Student: A tyrosine on a strand sits amid the site this nanobody faces on a DUF4258 domain-containing protein from Paenibacillaceae.

The target sequence is MNQDDAILKVIKKLSDLGSYILTNHATDQRIVRGMSIQDVEDVLCNPTKIIRTDVINSISTYKIEGGFKKQRLAVEISGQNVVIVITAMD

The starting nanobody is QVQLVETGGGLVQAGGSLRLSCATSGFTLLIGRMGWYRQAPGKERELVASITLGGSTDYADSVKGRFTISRDNAKNTISLEMNSLKPDDTAVYYCNIPLPILGGEDNWGQGTQVTVSS

Folding the sequences together gives this model.
Amino acid sequence: MNQDDAILKVIKKLSDLGSYILTNHATDQRIVRGMSIQDVEDVLCNPTKIIRTDVINSISTYKIEGGFKKQRLAVEISGQNVVIVITAMD
Amino acid sequence: QVQLVETGGGLVQAGGSLRLSCATSGFTLLIGRMGWYRQAPGKERELVASITLGGSTDYADSVKGRFTISRDNAKNTISLEMNSLKPDDTAVYYCNIPLPILGGEDNWGQGTQVTVSS
């Protein structure tokens, strides 16, 4: 299993448990992108690939794609086992 | 610190109904999962029902078909509709958000007492 697959498994595991939050920015951006709350949860619970990984101040932000609609979110994994949804994106 | 305030408990006869409400304050973030828990005297606190931001629910086997959890995402509030109540449902009921950012298992309200008489 490569590192991307391991990260996607962690995101799915945490998201299935409901261990996630949306920032206010992510909430605004999902509206801009036409994503329902259910769409956001679908991406988080069914992530399929990592498009890009950005590292800022030693924190990795993952651009993931997932869900039935193959939509995209940028997320971080907190050291306390919480997925933080940073934004929604194309 | 998020504050959680439970209301709606009381004394009812077996077969009766109650509706519990949970008010939250102290945050504006949308939270993935919230839940109702209960603790009877001498027993451990147990999960009764939980609901996600997207509306997915989970119920303890002992309450399935009788209890319904619902959520208002705009207010980050949850409710528990309890029907066909049994004496075994007697407990203090709590709402909680089991995430470290909100204190997790250390951030419990006072709860609301539900007493079901036979």
């Amino acid at each position: 299993m490569n590192q991307d697959d391991a990260i996607l498994k962690v995101i799915k595991k945490l998201s299935d448990l409901g261990s996630y939050i949306l920032t206010n920015h992510a909430t605004d951006q999902r509206i801009v992108r036409g994503m329902s709350i259910q769409d956001v949860e679908d991406v988080l619970c069914n992530p399929t690939k990592i498009i890009r990984t950005d590292v800022i101040n030693s924190i990795s932000t993952y651009k993931i794609e997932g869900g039935f609609k193959k939509q995209r979110l940028a997320v971080e994994i907190s050291g306390q086992n919480v997925v933080i949804v940073i934004t929604a994106m194309d | 610190q998020v504050q959680l305030v439970e209301t709606g408990g009381g004394l009812v006869q077996a077969g009766g109904s109650l509706r519990l409400s949970c008010a939250t304050s102290g945050f504006t973030l949308l939270i993935g999962r919230m839940g109702w828990y209960r603790q009877a005297p001498g027993k451990e606190r147990e999960l009764v029902a939980s609901i996600t931001l997207g509306g997915s629910t989970d119920y303890a086997d002992s309450v399935k078909g009788r209890f319904t959890i619902s959520r208002d995402n705009a207010k980050n509030t949850i409710s528990l509709e309890m029907n066909s109540l049994k004496p075994d449902d007697t407990a203090v009921y709590y709402c909680n958000i089991p995430l470290p950012i909100l204190g997790g298992e250390d951030n419990w309200g006072q709860g609301t007492q539900v007493t079901v008489s036979s």

With each chain numbered sequentially, rather than by an antibody scheme, how do they meet?

Tutor: All structures and binding effects here are predicted, not measured. In the binder's CDR1, L30, G32 and R33 form backbone hydrogen bonds with target L22, Y20 (that tyrosine) and G18, respectively. CDR2 meets target Y20, I37 and E41, while CDR3 rests against target S19 and Q80.

Student: What happens with I31D and L99F in the binder?

Tutor: Predicted affinity falls sharply. In the parent sequence, I31 of CDR1 grazes target Y20 and I21, and L99 of CDR3 lies against target S19. The mutant cannot be placed reliably. A carboxylate near hydrophobic groups or an oversized ring could be responsible, but the two effects cannot be separated.

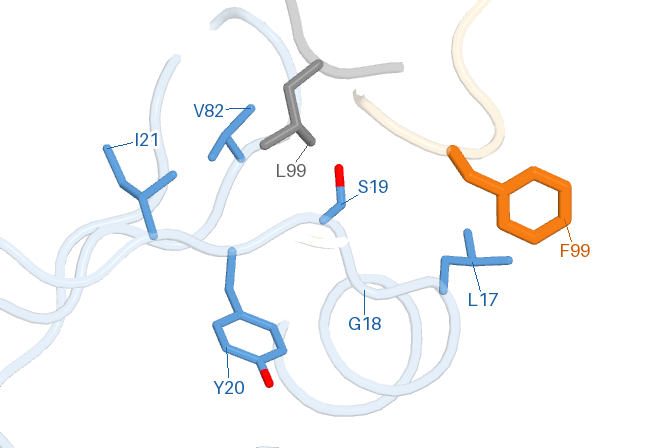
L99F is laid onto the earlier design's pose, with the old side chain gray, the new one orange and target residues, including S19, I21 and V82, blue. Only one of the repeated predictions is pictured each time, with dashes for its possible hydrogen bonds; only those that persist from model to model count as bonds in the text.

Student: What about G54T in CDR2?

Tutor: It is predicted to be deleterious. The glycine backbone hydrogen-bonds to target E41. Threonine also bonds to E41 and presses against target I37 and Q38, but binder T52 loses its bond to E41, and binder R33 loses its bond to target D16 and its packing with L17. Making room for threonine seems to disturb more valuable contacts.

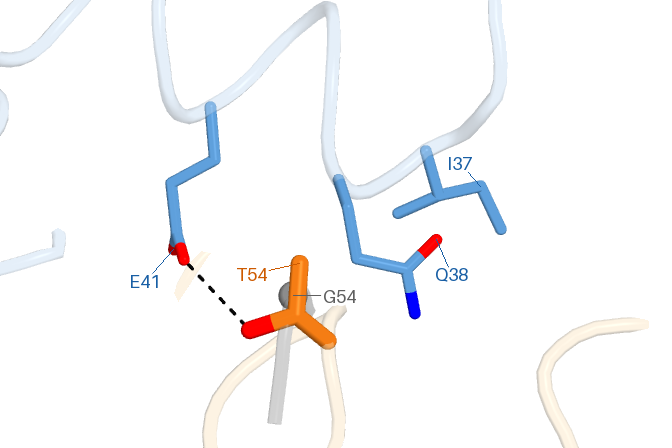
G54T is shown beside target I37, Q38 and E41.

Student: And L99I in CDR3?

Tutor: Predicted affinity rises. Isoleucine keeps leucine's contact with target S19 and also reaches target V82. Branching closer to the backbone probably fits this nonpolar spot better. The mutant becomes the parent sequence.

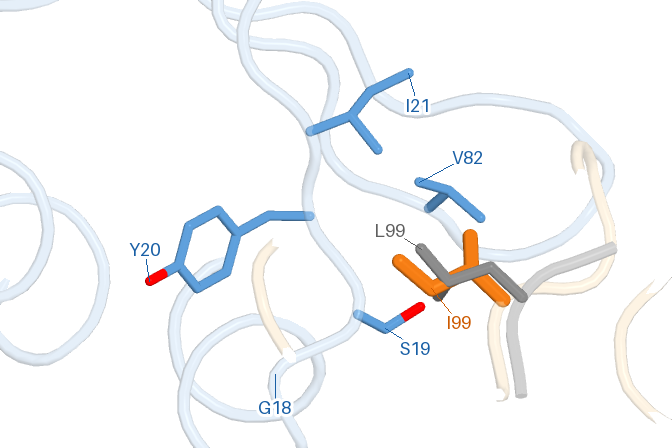
L99I appears with target S19, I21 and V82.

Student: How does G32S fare?

Tutor: It is predicted to be strongly deleterious. Binder G32 pairs its backbone with that of target Y20, whereas serine leaves no trustworthy binding arrangement. The chains may approach too closely here to admit even a small side chain.

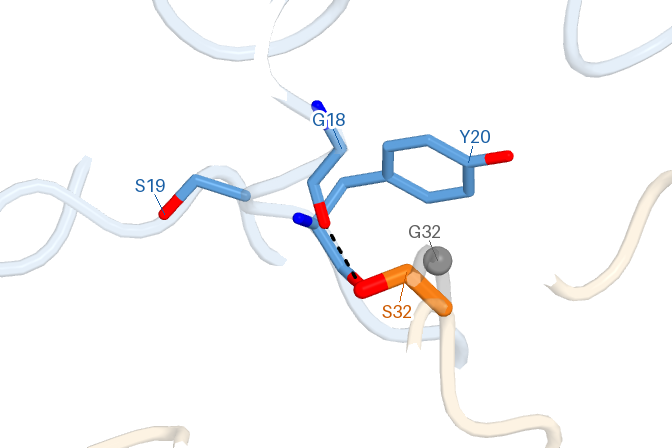
G32S is drawn next to target G18, S19 and Y20.

Student: What do S56R and I101L do together?

Tutor: Predicted affinity rises greatly, and both changes enter the parent sequence. In CDR2, S56 only brushes target E41, while arginine forms a salt bridge with it, lies against target D16 and hydrogen-bonds to the backbone of target S15 and D16. In CDR3, L101 keeps isoleucine's backbone bond to target Q80 and contact with V82, adding packing against Q80. A long cation suits this acidic patch, although this mutant alone cannot apportion the credit.

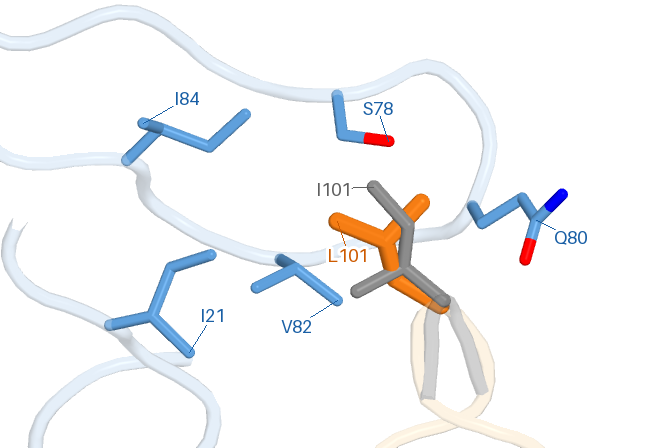
I101L is shown among target I21, Q80 and V82.

Student: What follows from G32T?

Tutor: A steep fall in predicted affinity. Where glycine bonds to the backbone of target Y20, threonine yields no dependable model of the complex. As with serine, a lack of room is a plausible cause.

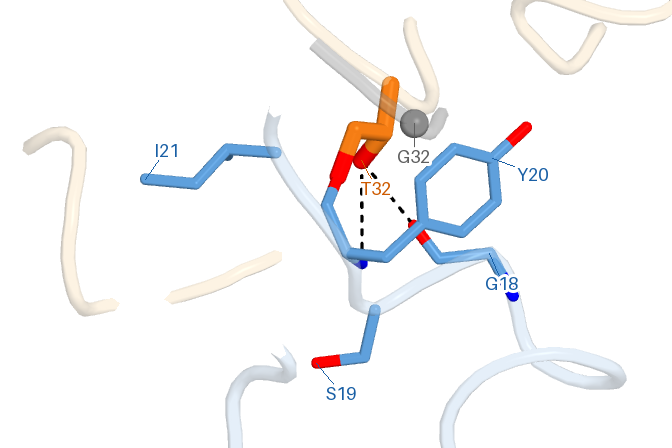
G32T appears alongside target S19, Y20 and I21.

Student: How about L29T with R56Y?

Tutor: The pair is predicted to be highly deleterious. In CDR1, binder residue 29 shifts its contact from target T23 to L22. Tyrosine at binder position 56 still touches target E41 but lacks the salt bridge and the bonds to target S15 and D16. Binder I99 regains contact with target S19, which does not compensate. The lost charge is a reasonable suspect, though L29T may contribute.

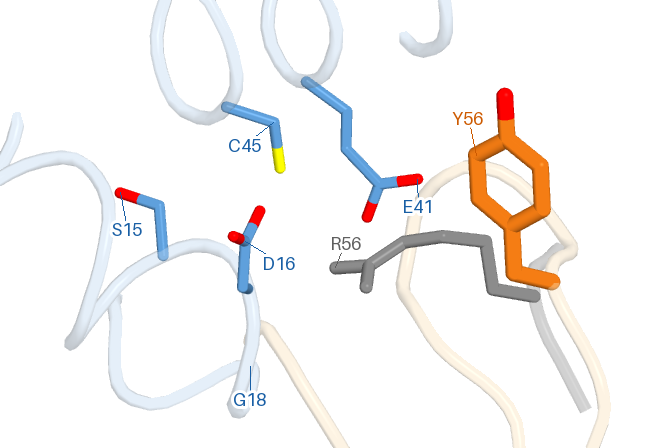
R56Y is drawn with target S15, D16 and E41.

Student: And G54I?

Tutor: Predicted affinity falls a long way. The parent's G54 backbone bonds to target E41, but the mutant has no convincing placement. Together with G54T, this suggests that branched side chains fit poorly against the target helix.

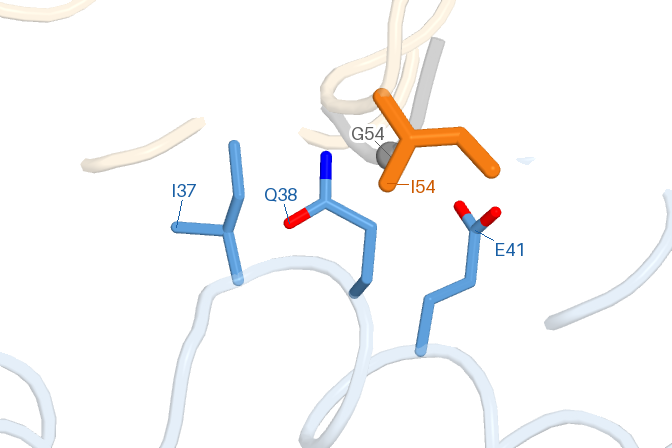
G54I is shown near target I37, Q38 and E41.

Student: What does R33F do in CDR1?

Tutor: The change is predicted to be deleterious. Phenylalanine preserves the backbone pairing and packing with target G18, but gives up arginine's hydrogen bonds to the backbone of target D16 and L17. Carbonyls at a helix end welcome donors, and the ring's lack of one probably explains the loss.

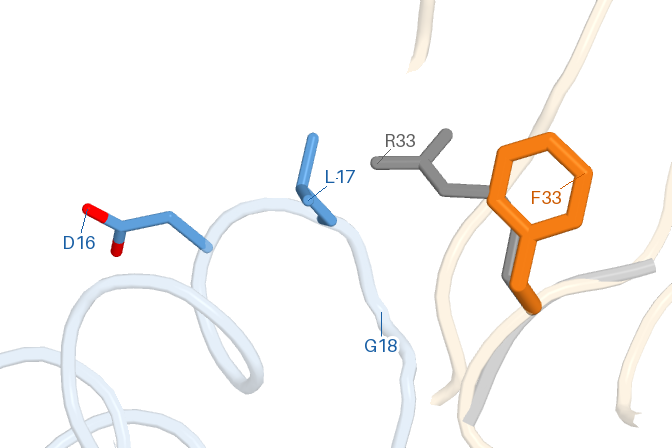
R33F appears beside target D16, L17 and G18.

Student: What if L29F accompanies G32S?

Tutor: Predicted affinity falls heavily. In the parent sequence, L29 contacts target T23 and G32 pairs with target Y20, while the mutant's position is too uncertain to assign contacts. G32S alone has a similar effect, so this says little about phenylalanine.

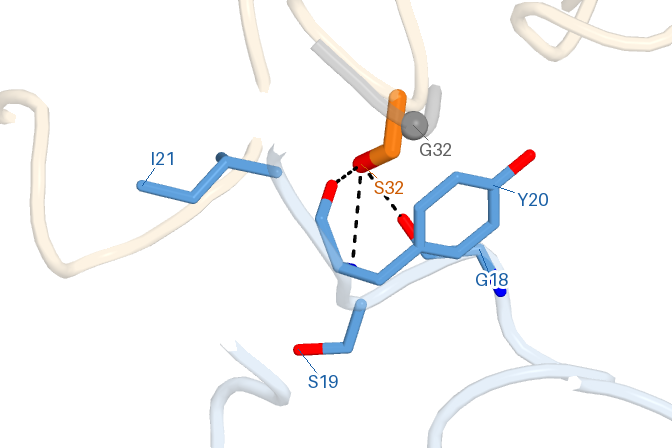
G32S is pictured with target G18, S19, Y20 and I21.

Student: How does P100I in CDR3 turn out?

Tutor: It is predicted to be deleterious. Proline only skims target Q80 and V82, and isoleucine settles against target N81. Elsewhere, binder T28 loses its hydrogen bond to target N24, and binder L30 and L53 lose contact with target T27 and I37, respectively. Proline's rigidity may help seat the whole binder.

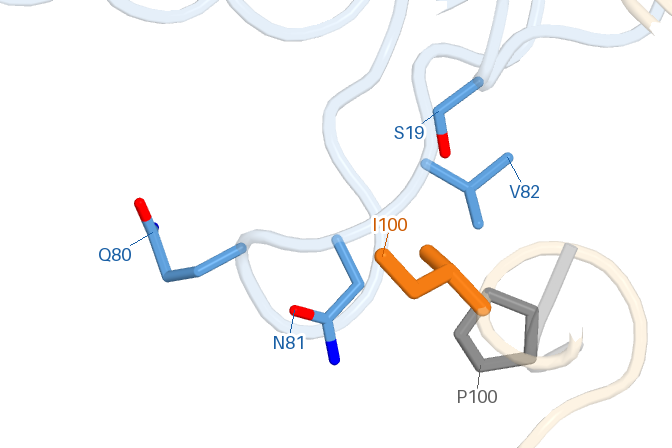
P100I is shown with target Q80, N81 and V82.

Student: And L29N?

Tutor: This change is predicted to be beneficial and joins the parent sequence. Leucine rests on target T23, whereas asparagine lies along target I21, L22 and T23 and hydrogen-bonds to the backbone of N24. Binder F27, L53 and I99 also gain contacts with target I21, L22 and S19, respectively. A compact amide able to bond to the backbone may let the loop sit closer.

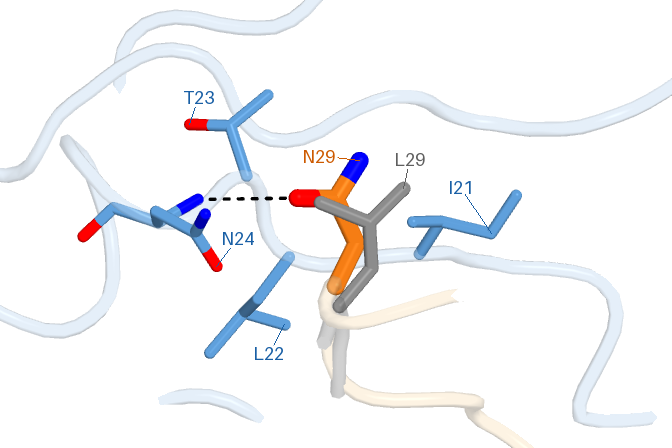
L29N is drawn alongside target I21, L22, T23 and N24.

Student: What is the effect of T52L in CDR2?

Tutor: Predicted affinity falls. Threonine hydrogen-bonds to target E41, which leucine can only lean against. Binder R56 also loses its packing and salt bridge with E41, although binder G54 gains a backbone bond to target Q38. The carboxylate apparently prefers polar partners.

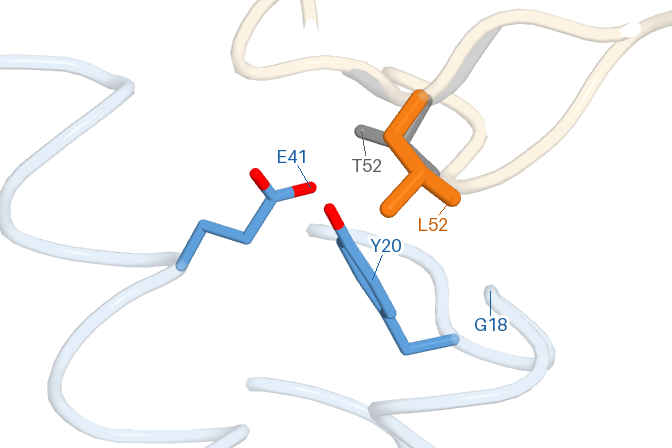
T52L appears with target G18, Y20 and E41.

Student: What about the reversal L101I?

Tutor: It is predicted to be neutral, so the parent sequence keeps L101. In this background, leucine makes only glancing contact with target I21, Q80 and V82, while isoleucine sits against V82. Their near equivalence suggests that S56R supplies most of the gain in the earlier pair.

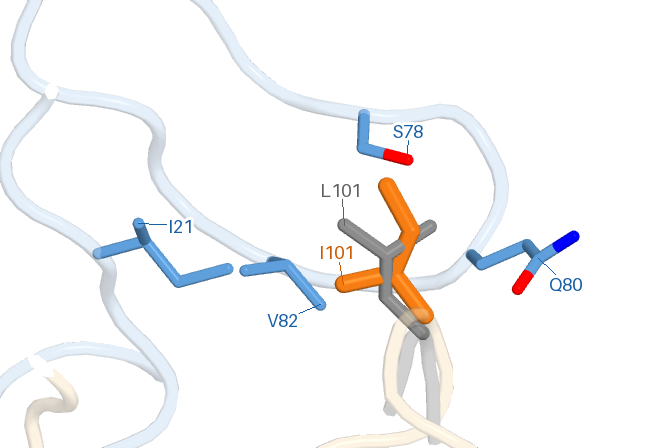
L101I is shown among target I21, Q80 and V82.

Student: And L53R combined with L102Y?

Tutor: Predicted affinity falls markedly. In the parent sequence, L53 of CDR2 nestles among target Y20, L22 and I37, and L102 of CDR3 touches target I21. No reliable complex emerges for the mutant. Burying a charge in that hydrophobic patch is probably costly, but tyrosine's share is unknown.

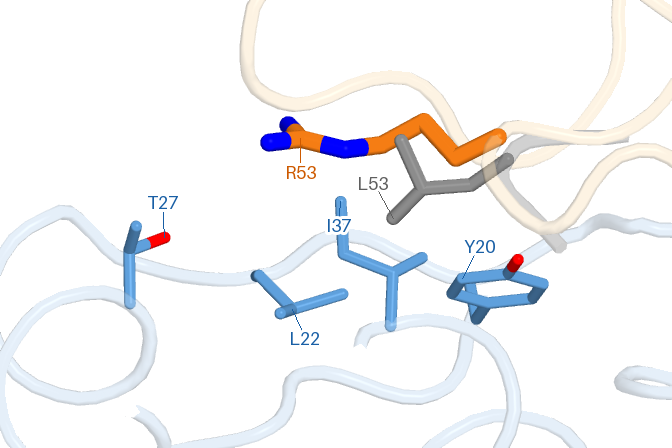
L53R is drawn with target Y20, L22, T27 and I37.

Student: What comes of G32S with R33K?

Tutor: Together they are predicted to be severely deleterious. Serine lacks glycine's backbone bond to target Y20 and hardly meets the strand. Lysine keeps a bond to target L17 and packing with G18, but loses the bonds to target D16 and G18. Binder F27, T28 and N29 shed contacts too, despite a new bond from binder G54 to target Y20. CDR1 seems to loosen, and since G32S is damaging alone, lysine's cost is unclear.

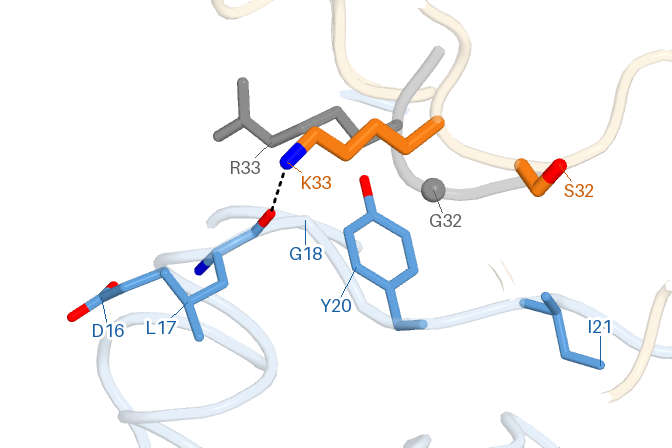
R33K and G32S appear beside target D16, L17, G18 and Y20.

Student: How does L53F fare?

Tutor: Predicted affinity falls. Phenylalanine touches the same target residues as leucine, Y20, L22 and I37, so the contacts do not explain the result. The rigid ring may simply fit less well.

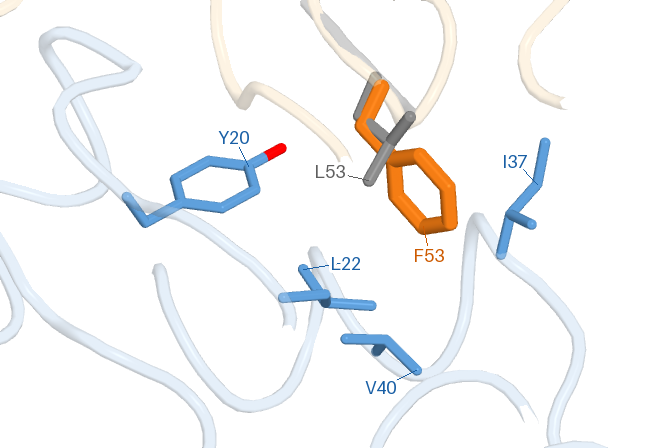
L53F is shown with target Y20, L22, I37 and V40.

Student: Which design comes out best overall?

Tutor: The one carrying L29N, S56R, L99I and I101L, with a confidently modelled interface and predicted affinity far above that of the start.

Its sequence is QVQLVETGGGLVQAGGSLRLSCATSGFTNLIGRMGWYRQAPGKERELVASITLGGRTDYADSVKGRFTISRDNAKNTISLEMNSLKPDDTAVYYCNIPIPLLGGEDNWGQGTQVTVSS

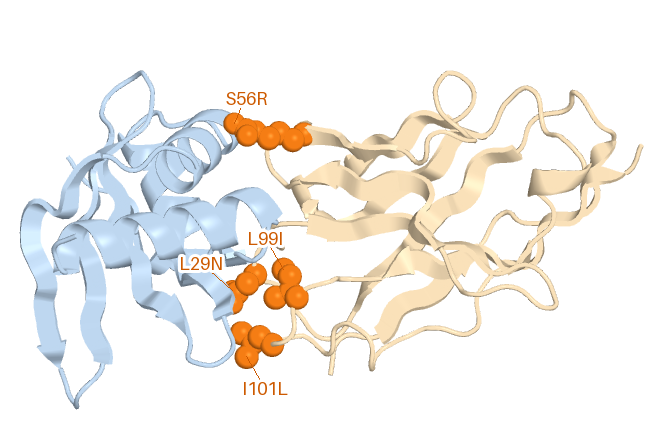
The final complex shows the target in pale blue and the binder in pale orange, with side chains that differ from the start as orange spheres.

Student: So what does this target want from a binder?

Tutor: The predictions favor a CDR1 that pairs closely with the target strand through binder L30 and G32, flanked by N29 and R33, whose polar side chains can bond to the target backbone. Around target E41, they favor a hydroxyl at binder position 52, glycine at 54 and a positive charge at 56. Aliphatic side chains suit the nonpolar spots, with binder L53 against target Y20, L22 and I37, and binder I99 against target V82. Proline is preferred to isoleucine at binder position 100, while 101 accepts leucine or isoleucine.

In the binder, the predictions argue against adding side chains at 32 or 54, placing phenylalanine at 33 or 53, or trading the hydroxyl at 52 for hydrocarbon. A new local contact tends not to pay when it displaces the hydrogen bonds that align the two proteins.